The starting design is a 117-residue nanobody against the MRH domain of mannose 6-phosphate receptor-like protein 1 from Eremothecium gossypii. All structures here are modeled, so every effect on binding is a prediction rather than a measurement.

Target: PFCAVRNRSTGSYIDLSPLASNVSGTPPNWLVRGWQYGANFTLGVCTSPLGDGPAAYYSDTGRRVSIGRVATTPRYTGKKLTLTYEGGDLCPNRVDRKSSLLYFVCDRDIHTIAQVSLLGVLHNCSYLFEVRSVHACAA

Starting design: EVQLVESGGGLVQPGGSLTLSCAASGFTSSIRFSAWYRQAPGKKRELVAFIYDEWFIAYMDSVKGRFTISRDNAKNSVYLQMNSLRAEDTAVYYCAALGKSTEEISWGQGTLVTVSS

Modelled complex:
């Protein structure tokens, strides 16, 4: 599956596909609170919440602002399991486009399929999310 | 219950250095995310640097090579070493943390850093 990855250093296989679809085939999505940024964020994992368009976005005065489209499959860089969204709306510098990074963490104590939190925003341009899930744990 | 207390801010000339410290208390479990944010007048608060766990460290582009975040787990403290300071680094700096069992970021009260000749 394209929403899965093997850690070449450990041999561990991580399949995030349960976060990309549910039993009915409708992709799950998450509403993530961004209190200090004056917005709430909507995102999917490996998919777009609206079926097409941005994989993550927020609403600003009634306008949808994209913070990236699906750009990569999940990957390891060292111990980091991440997924990147790119090609969002323009950043304030009017050169770069908004992007998101989803950092996946194994958590066997979550009673939902995943818990997603906003960790921070760099330059009003790069959005960092934590995704805690049992599906981020090695099989 | 959770408290984060920043210190080390002050007035410094361009090119100078400061070390910010943040002491954490009241967490019932280990801290999984520690960060420094800053907010300049009229701007939104922005993430400067973070440590997730002991090894996932990142910096905003404008501070890479000049700032170093570090953590002392025995003291439950996080530090920001700021070198080669510029006028654009002037801001209130906030310590932030997430404990293992908390779902929202806890914030300190902030420490002012002014870079001016």

Numbering is sequential along each chain, not by an antibody scheme. The binder lies across the target's strands, with its F33, Y52 and I105 gathered around target L119. Binder R32 and Y52 engage target E130, while framework residues reach target Q36 and the stretch from L119 to H123. This design is the first baseline, and only mutations that improve on the baseline are carried forward.

The first design is F33Y+W55E. Binder F33, in CDR1, rests on target L119, and W55, in CDR2, lies against target K79 and K80. With this pair, the binder is predicted to hold the target less firmly. Y33 adds a hydrogen bond to the L119 backbone and E55 pairs with K80, but the binder shifts, losing its R32 salt bridge to target E130 and framework hydrogen bonds to the target backbone. Those losses may outweigh the gains, though neither mutation can be blamed alone.

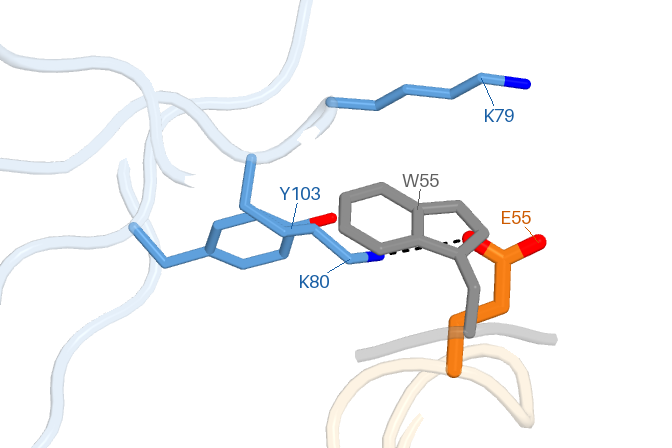
W55E near target K79, K80 and Y103, with the old side chain gray, the new one orange and target residues blue. Here and below, any dashes link polar atoms that lie close in one sampled model; a bond that most other predictions lack is treated as absent in the text.

W55D puts a shorter acid in place of the same tryptophan beside the two target lysines. Neither the baseline nor this variant is the better predicted binder. D55 only grazes K79 and K80, and binder E104 gains a hydrogen bond to target W35. The tryptophan's packing appears dispensable.

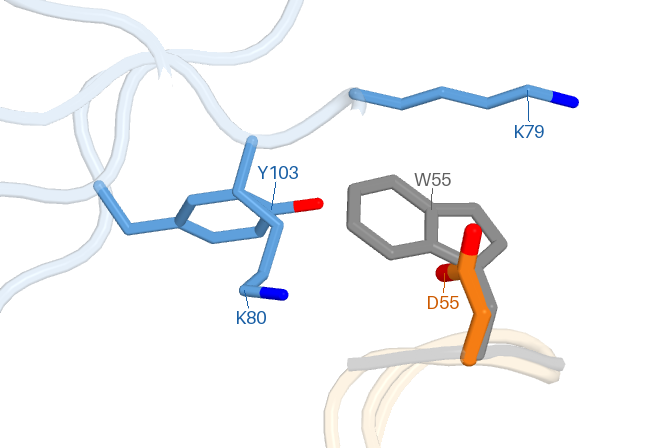
W55D with target K79, K80 and Y103.

E103R reverses the charge of a CDR3 residue that leans on target Q115. Predicted binding worsens. The variant cannot be placed reliably on the target, so no contacts explain the result.

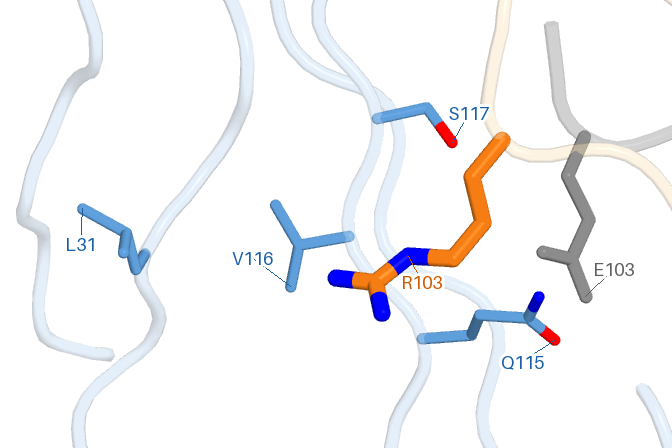
E103R with target Q115, V116 and S117.

R32D reverses a charge in CDR1, where the arginine forms a salt bridge with target E130 and sits close to the like-charged target R132. The computed outcome is a large loss of engagement, with no dependable pose. An acid here may be repelled by E130, cancelling any attraction to R132.

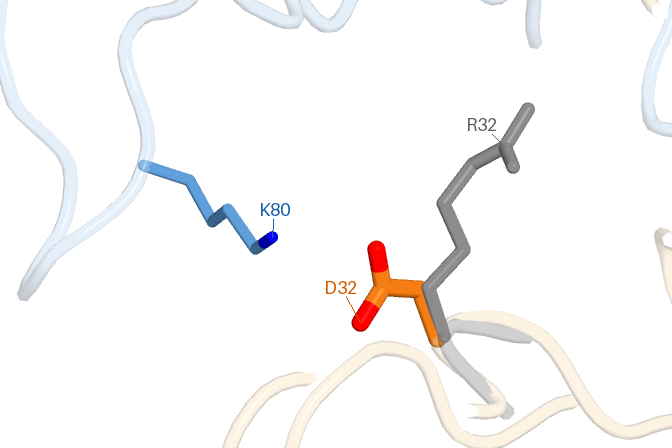
R32D near target K80, with the old binder laid onto the new pose.

E104D shortens a CDR3 acid that just brushes target W35. In the modeled complex, this variant binds slightly more favorably and becomes the baseline. D104 lightly touches target R33 and W35. A negative charge near that arginine may help, but the contacts are too faint to establish a cause.

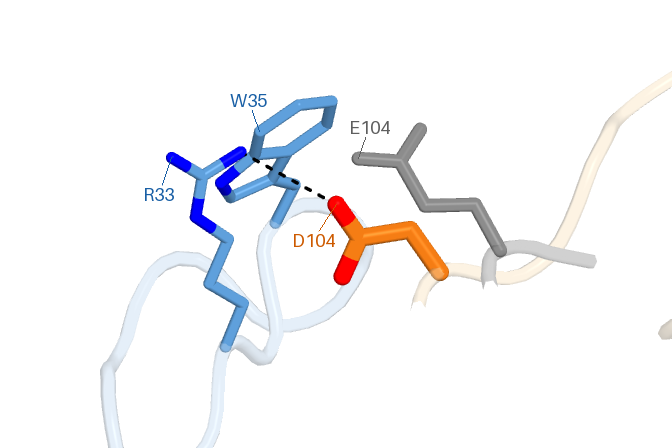
E104D with target R33 and W35.

W55D+E103T replaces the tryptophan against target K79 and K80, along with the glutamate that meets target Q115 and now bonds through its backbone to target S117. The binder is expected to hold the target about as firmly, so the baseline stays. T103 keeps both contacts, D55 skims the lysines, and binder R45 gains packing against target W35 and Q36. Binder position 103 seems not to need a charge.

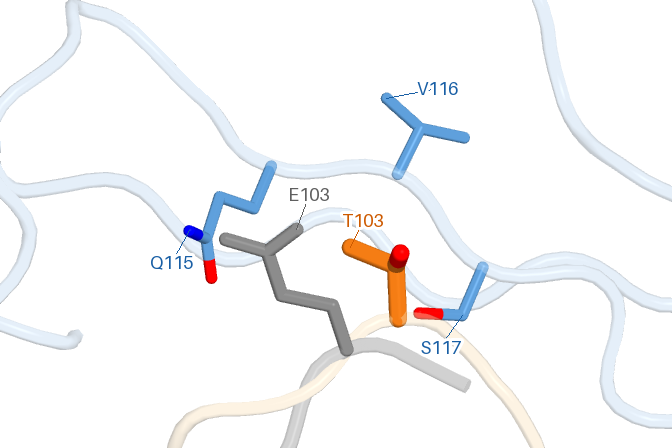
E103T with target Q115, V116 and S117.

F33Y+E103T changes the ring on target L119 and the glutamate beside target Q115 and S117. Of the baseline and this variant, the better predicted binder is the variant, and both mutations are kept. Y33 still covers L119 and adds a hydrogen bond to its backbone, while T103 has no lasting contact. Binder Y37 also bonds to target Y37, and binder I105 leaves L119. The added hydroxyl is a plausible source of the gain, although this pair does not isolate it.

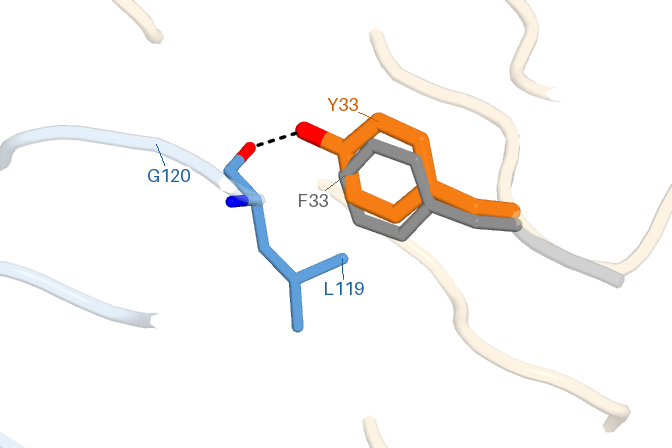
F33Y with target L119 and G120.

Y52L+S101T+T102Y alters CDR2 and CDR3 together. Binder Y52 nestles against target Y103, V105, L119 and E130, with hydrogen bonds to E130 and R132. Binder S101 scarcely reaches target Q115, and T102 rests on target S117. Predicted binding worsens sharply, and no trustworthy pose emerges. Leucine supplies neither tyrosine's broad ring nor its hydroxyl, which is a likely cause, but the CDR3 changes could also contribute.

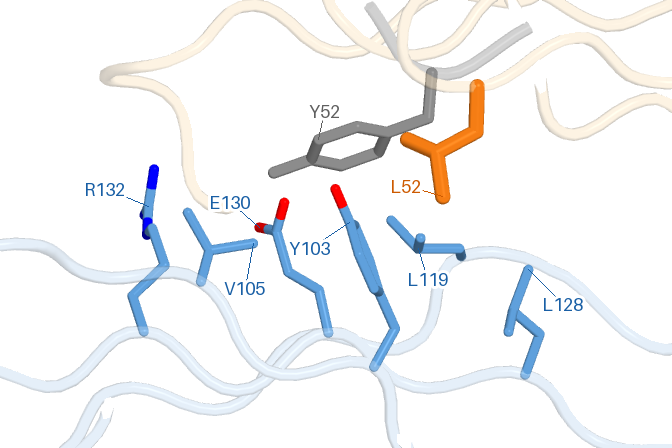
Y52L with target Y103, V105, L119, L128, E130 and R132.

K100N+T102N+D104K rearranges the charges of CDR3. In the baseline, K100 forms a salt bridge with target D109, T102 meets target S117, and D104 has no steady partner. The result for modeled engagement is a large loss. N100 bonds through its backbone to target R132 but cannot form a salt bridge, and N102 and K104 make only glancing contact. Binder R32 also loses its pairing with target E130. Disrupted charge matching may be responsible, with each mutation's share unknown.

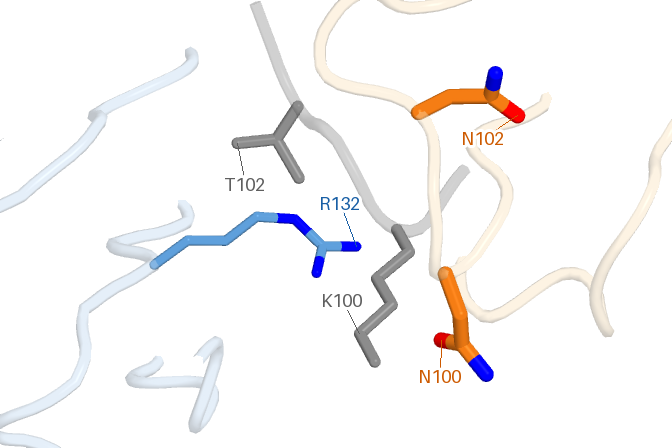
K100N and T102N near target R132, with the old binder laid onto the new pose.

W55D+L98K+T102R replaces the tryptophan on target K79 and K80, a CDR3 leucine that hardly reaches target S117 and L119, and the threonine on S117. In the modeled complex, this variant binds more favorably and becomes the baseline. K98 donates a hydrogen bond to S117, R102 lies against that serine, and D55 stays marginal. The gain comes despite the loss of binder R32's salt bridge to target E130, so that bridge appears optional. Lysine may suit this polar spot better than leucine, but it is not tested alone.

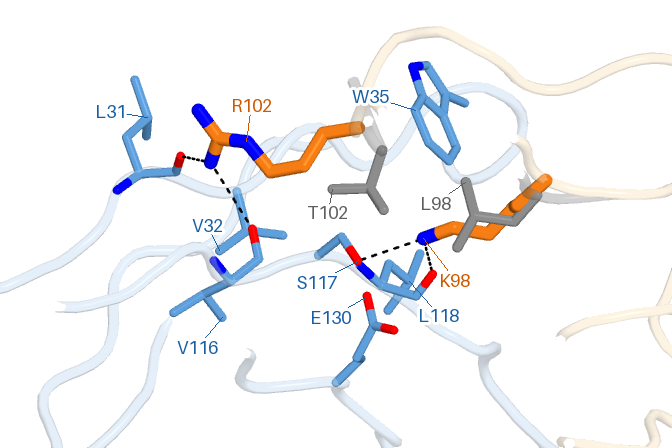
T102R and L98K with target residues including W35, V116, S117 and L118.

R102T restores threonine in place of the arginine lying against target S117. With this reversion, the binder is predicted to hold on about as firmly, and the baseline keeps R102. T102 only skirts target Q115 and S117, while binder D55 pairs with target K79 and binder S101 bonds to target D107. Since W55D alone was also neutral, L98K becomes the likeliest source of the preceding gain.

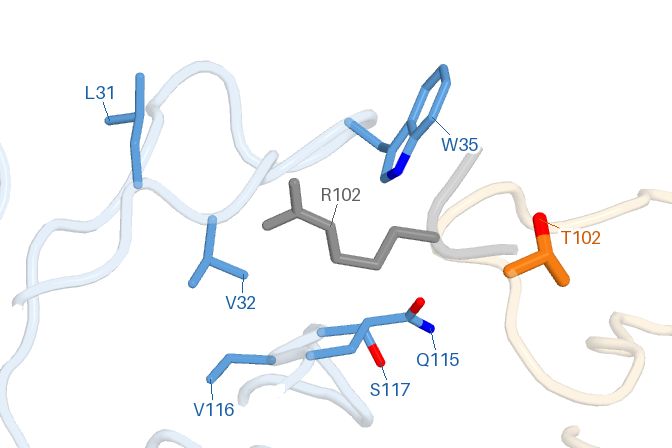
R102T with target residues including Q115, V116 and S117.

Y33F removes the hydroxyl that bonds to the backbone of target L119, leaving the ring that rests on that residue. Between the two designs, the predictions favor the baseline. F33 still contacts L119, but binder F50 and F56 no longer do, and binder Y37 trades its bond to target Y37 for one to the L119 backbone. This single change supports a real role for the hydroxyl in the model, perhaps in holding the surrounding rings in place.

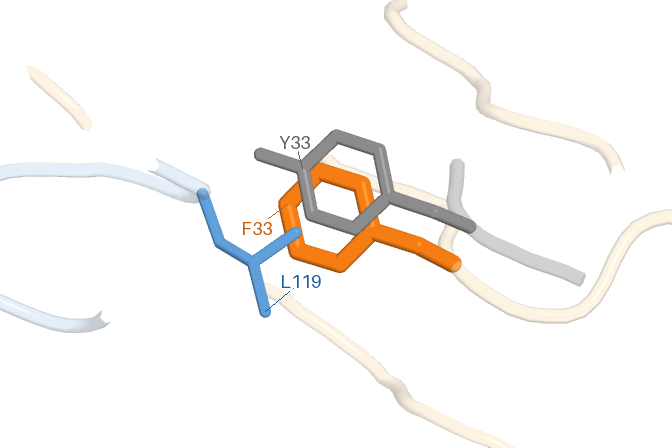
Y33F with target L119.

F56M puts a flexible chain in place of a CDR2 ring that spans target K80, L101, Y103 and L119. Computed binding worsens greatly. Of those partners, M56 retains only Y103. The pose moves, with binder F50 losing target L119 and binder Y52 losing target Y103 and V105. The flat, rigid ring probably braces the aromatic cluster in a way that hydrophobicity alone cannot.

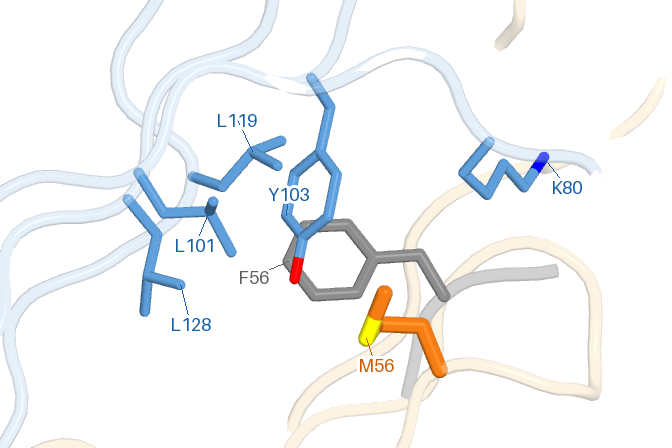
F56M with target K80, L101, Y103, L119 and L128.

I105P changes a CDR3 residue that has no steady target contact in the baseline. The outcome for predicted engagement is a slight improvement, and the mutation is kept. P105 settles against target W35, as does binder Y37, while binder T103 and D104 gain packing on target S117 and R33, respectively. Proline often sits well against aromatic rings, and it may also steady the loop.

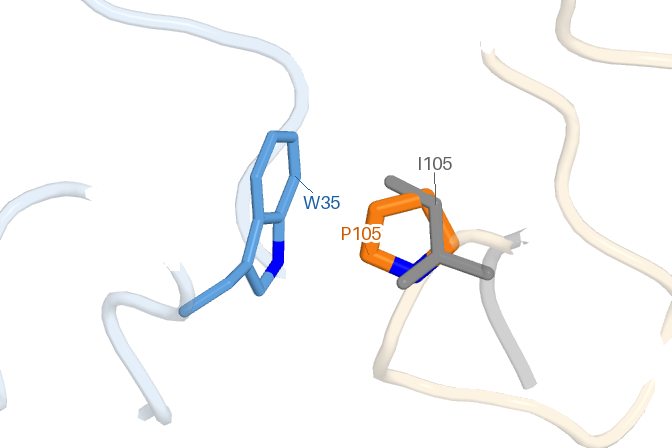
I105P with target W35.

The best design overall is F33Y+W55D+L98K+T102R+E103T+E104D+I105P. It has a confidently modeled interface and is predicted to bind far better than the start.

Final design: EVQLVESGGGLVQPGGSLTLSCAASGFTSSIRYSAWYRQAPGKKRELVAFIYDEDFIAYMDSVKGRFTISRDNAKNSVYLQMNSLRAEDTAVYYCAAKGKSRTDPSWGQGTLVTVSS

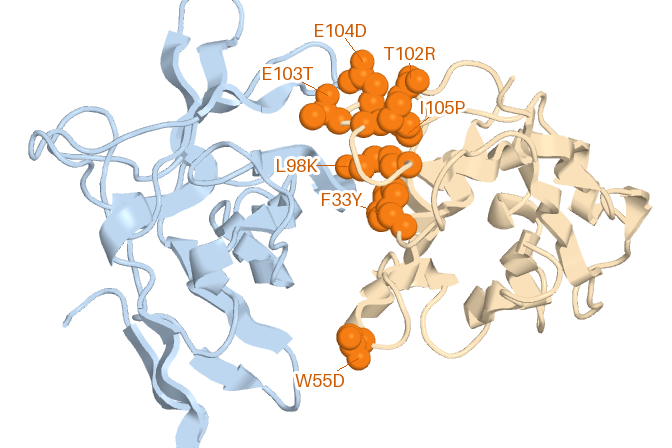
The final complex, with the target pale blue, the binder pale orange and side chains that differ from the start as orange spheres.

Against this target, the predictions favor a cluster of aromatic side chains at binder positions 33, 50, 52 and 56, covering target L119 and its neighbors. Single mutations support tyrosine at 33, for its bond to the target backbone, and phenylalanine at 56, for its broad packing. Tyrosine at 52, which also bonds to target E130, has less direct support. Binder framework residues Y37, L47, M60, D61 and W107 extend the interface toward target W35 and H123, though they are never varied.

In CDR3, the favored designs carry lysine at 98 to bond with target S117 and the L118 backbone, and lysine at 100 to pair with target D107 and D109. Aspartate at 104, beside target R33, and proline at 105, on target W35, each add a little. Binder positions 55 and 102 allow some choice, and 103 accepts threonine.

The predictions argue against aspartate at binder position 32, arginine at 103 and methionine at 56, and against the combinations that remove Y52 or rearrange the charges at 100 and 104. They also caution against valuing a new salt bridge when the surrounding interface shifts and loses other bonds.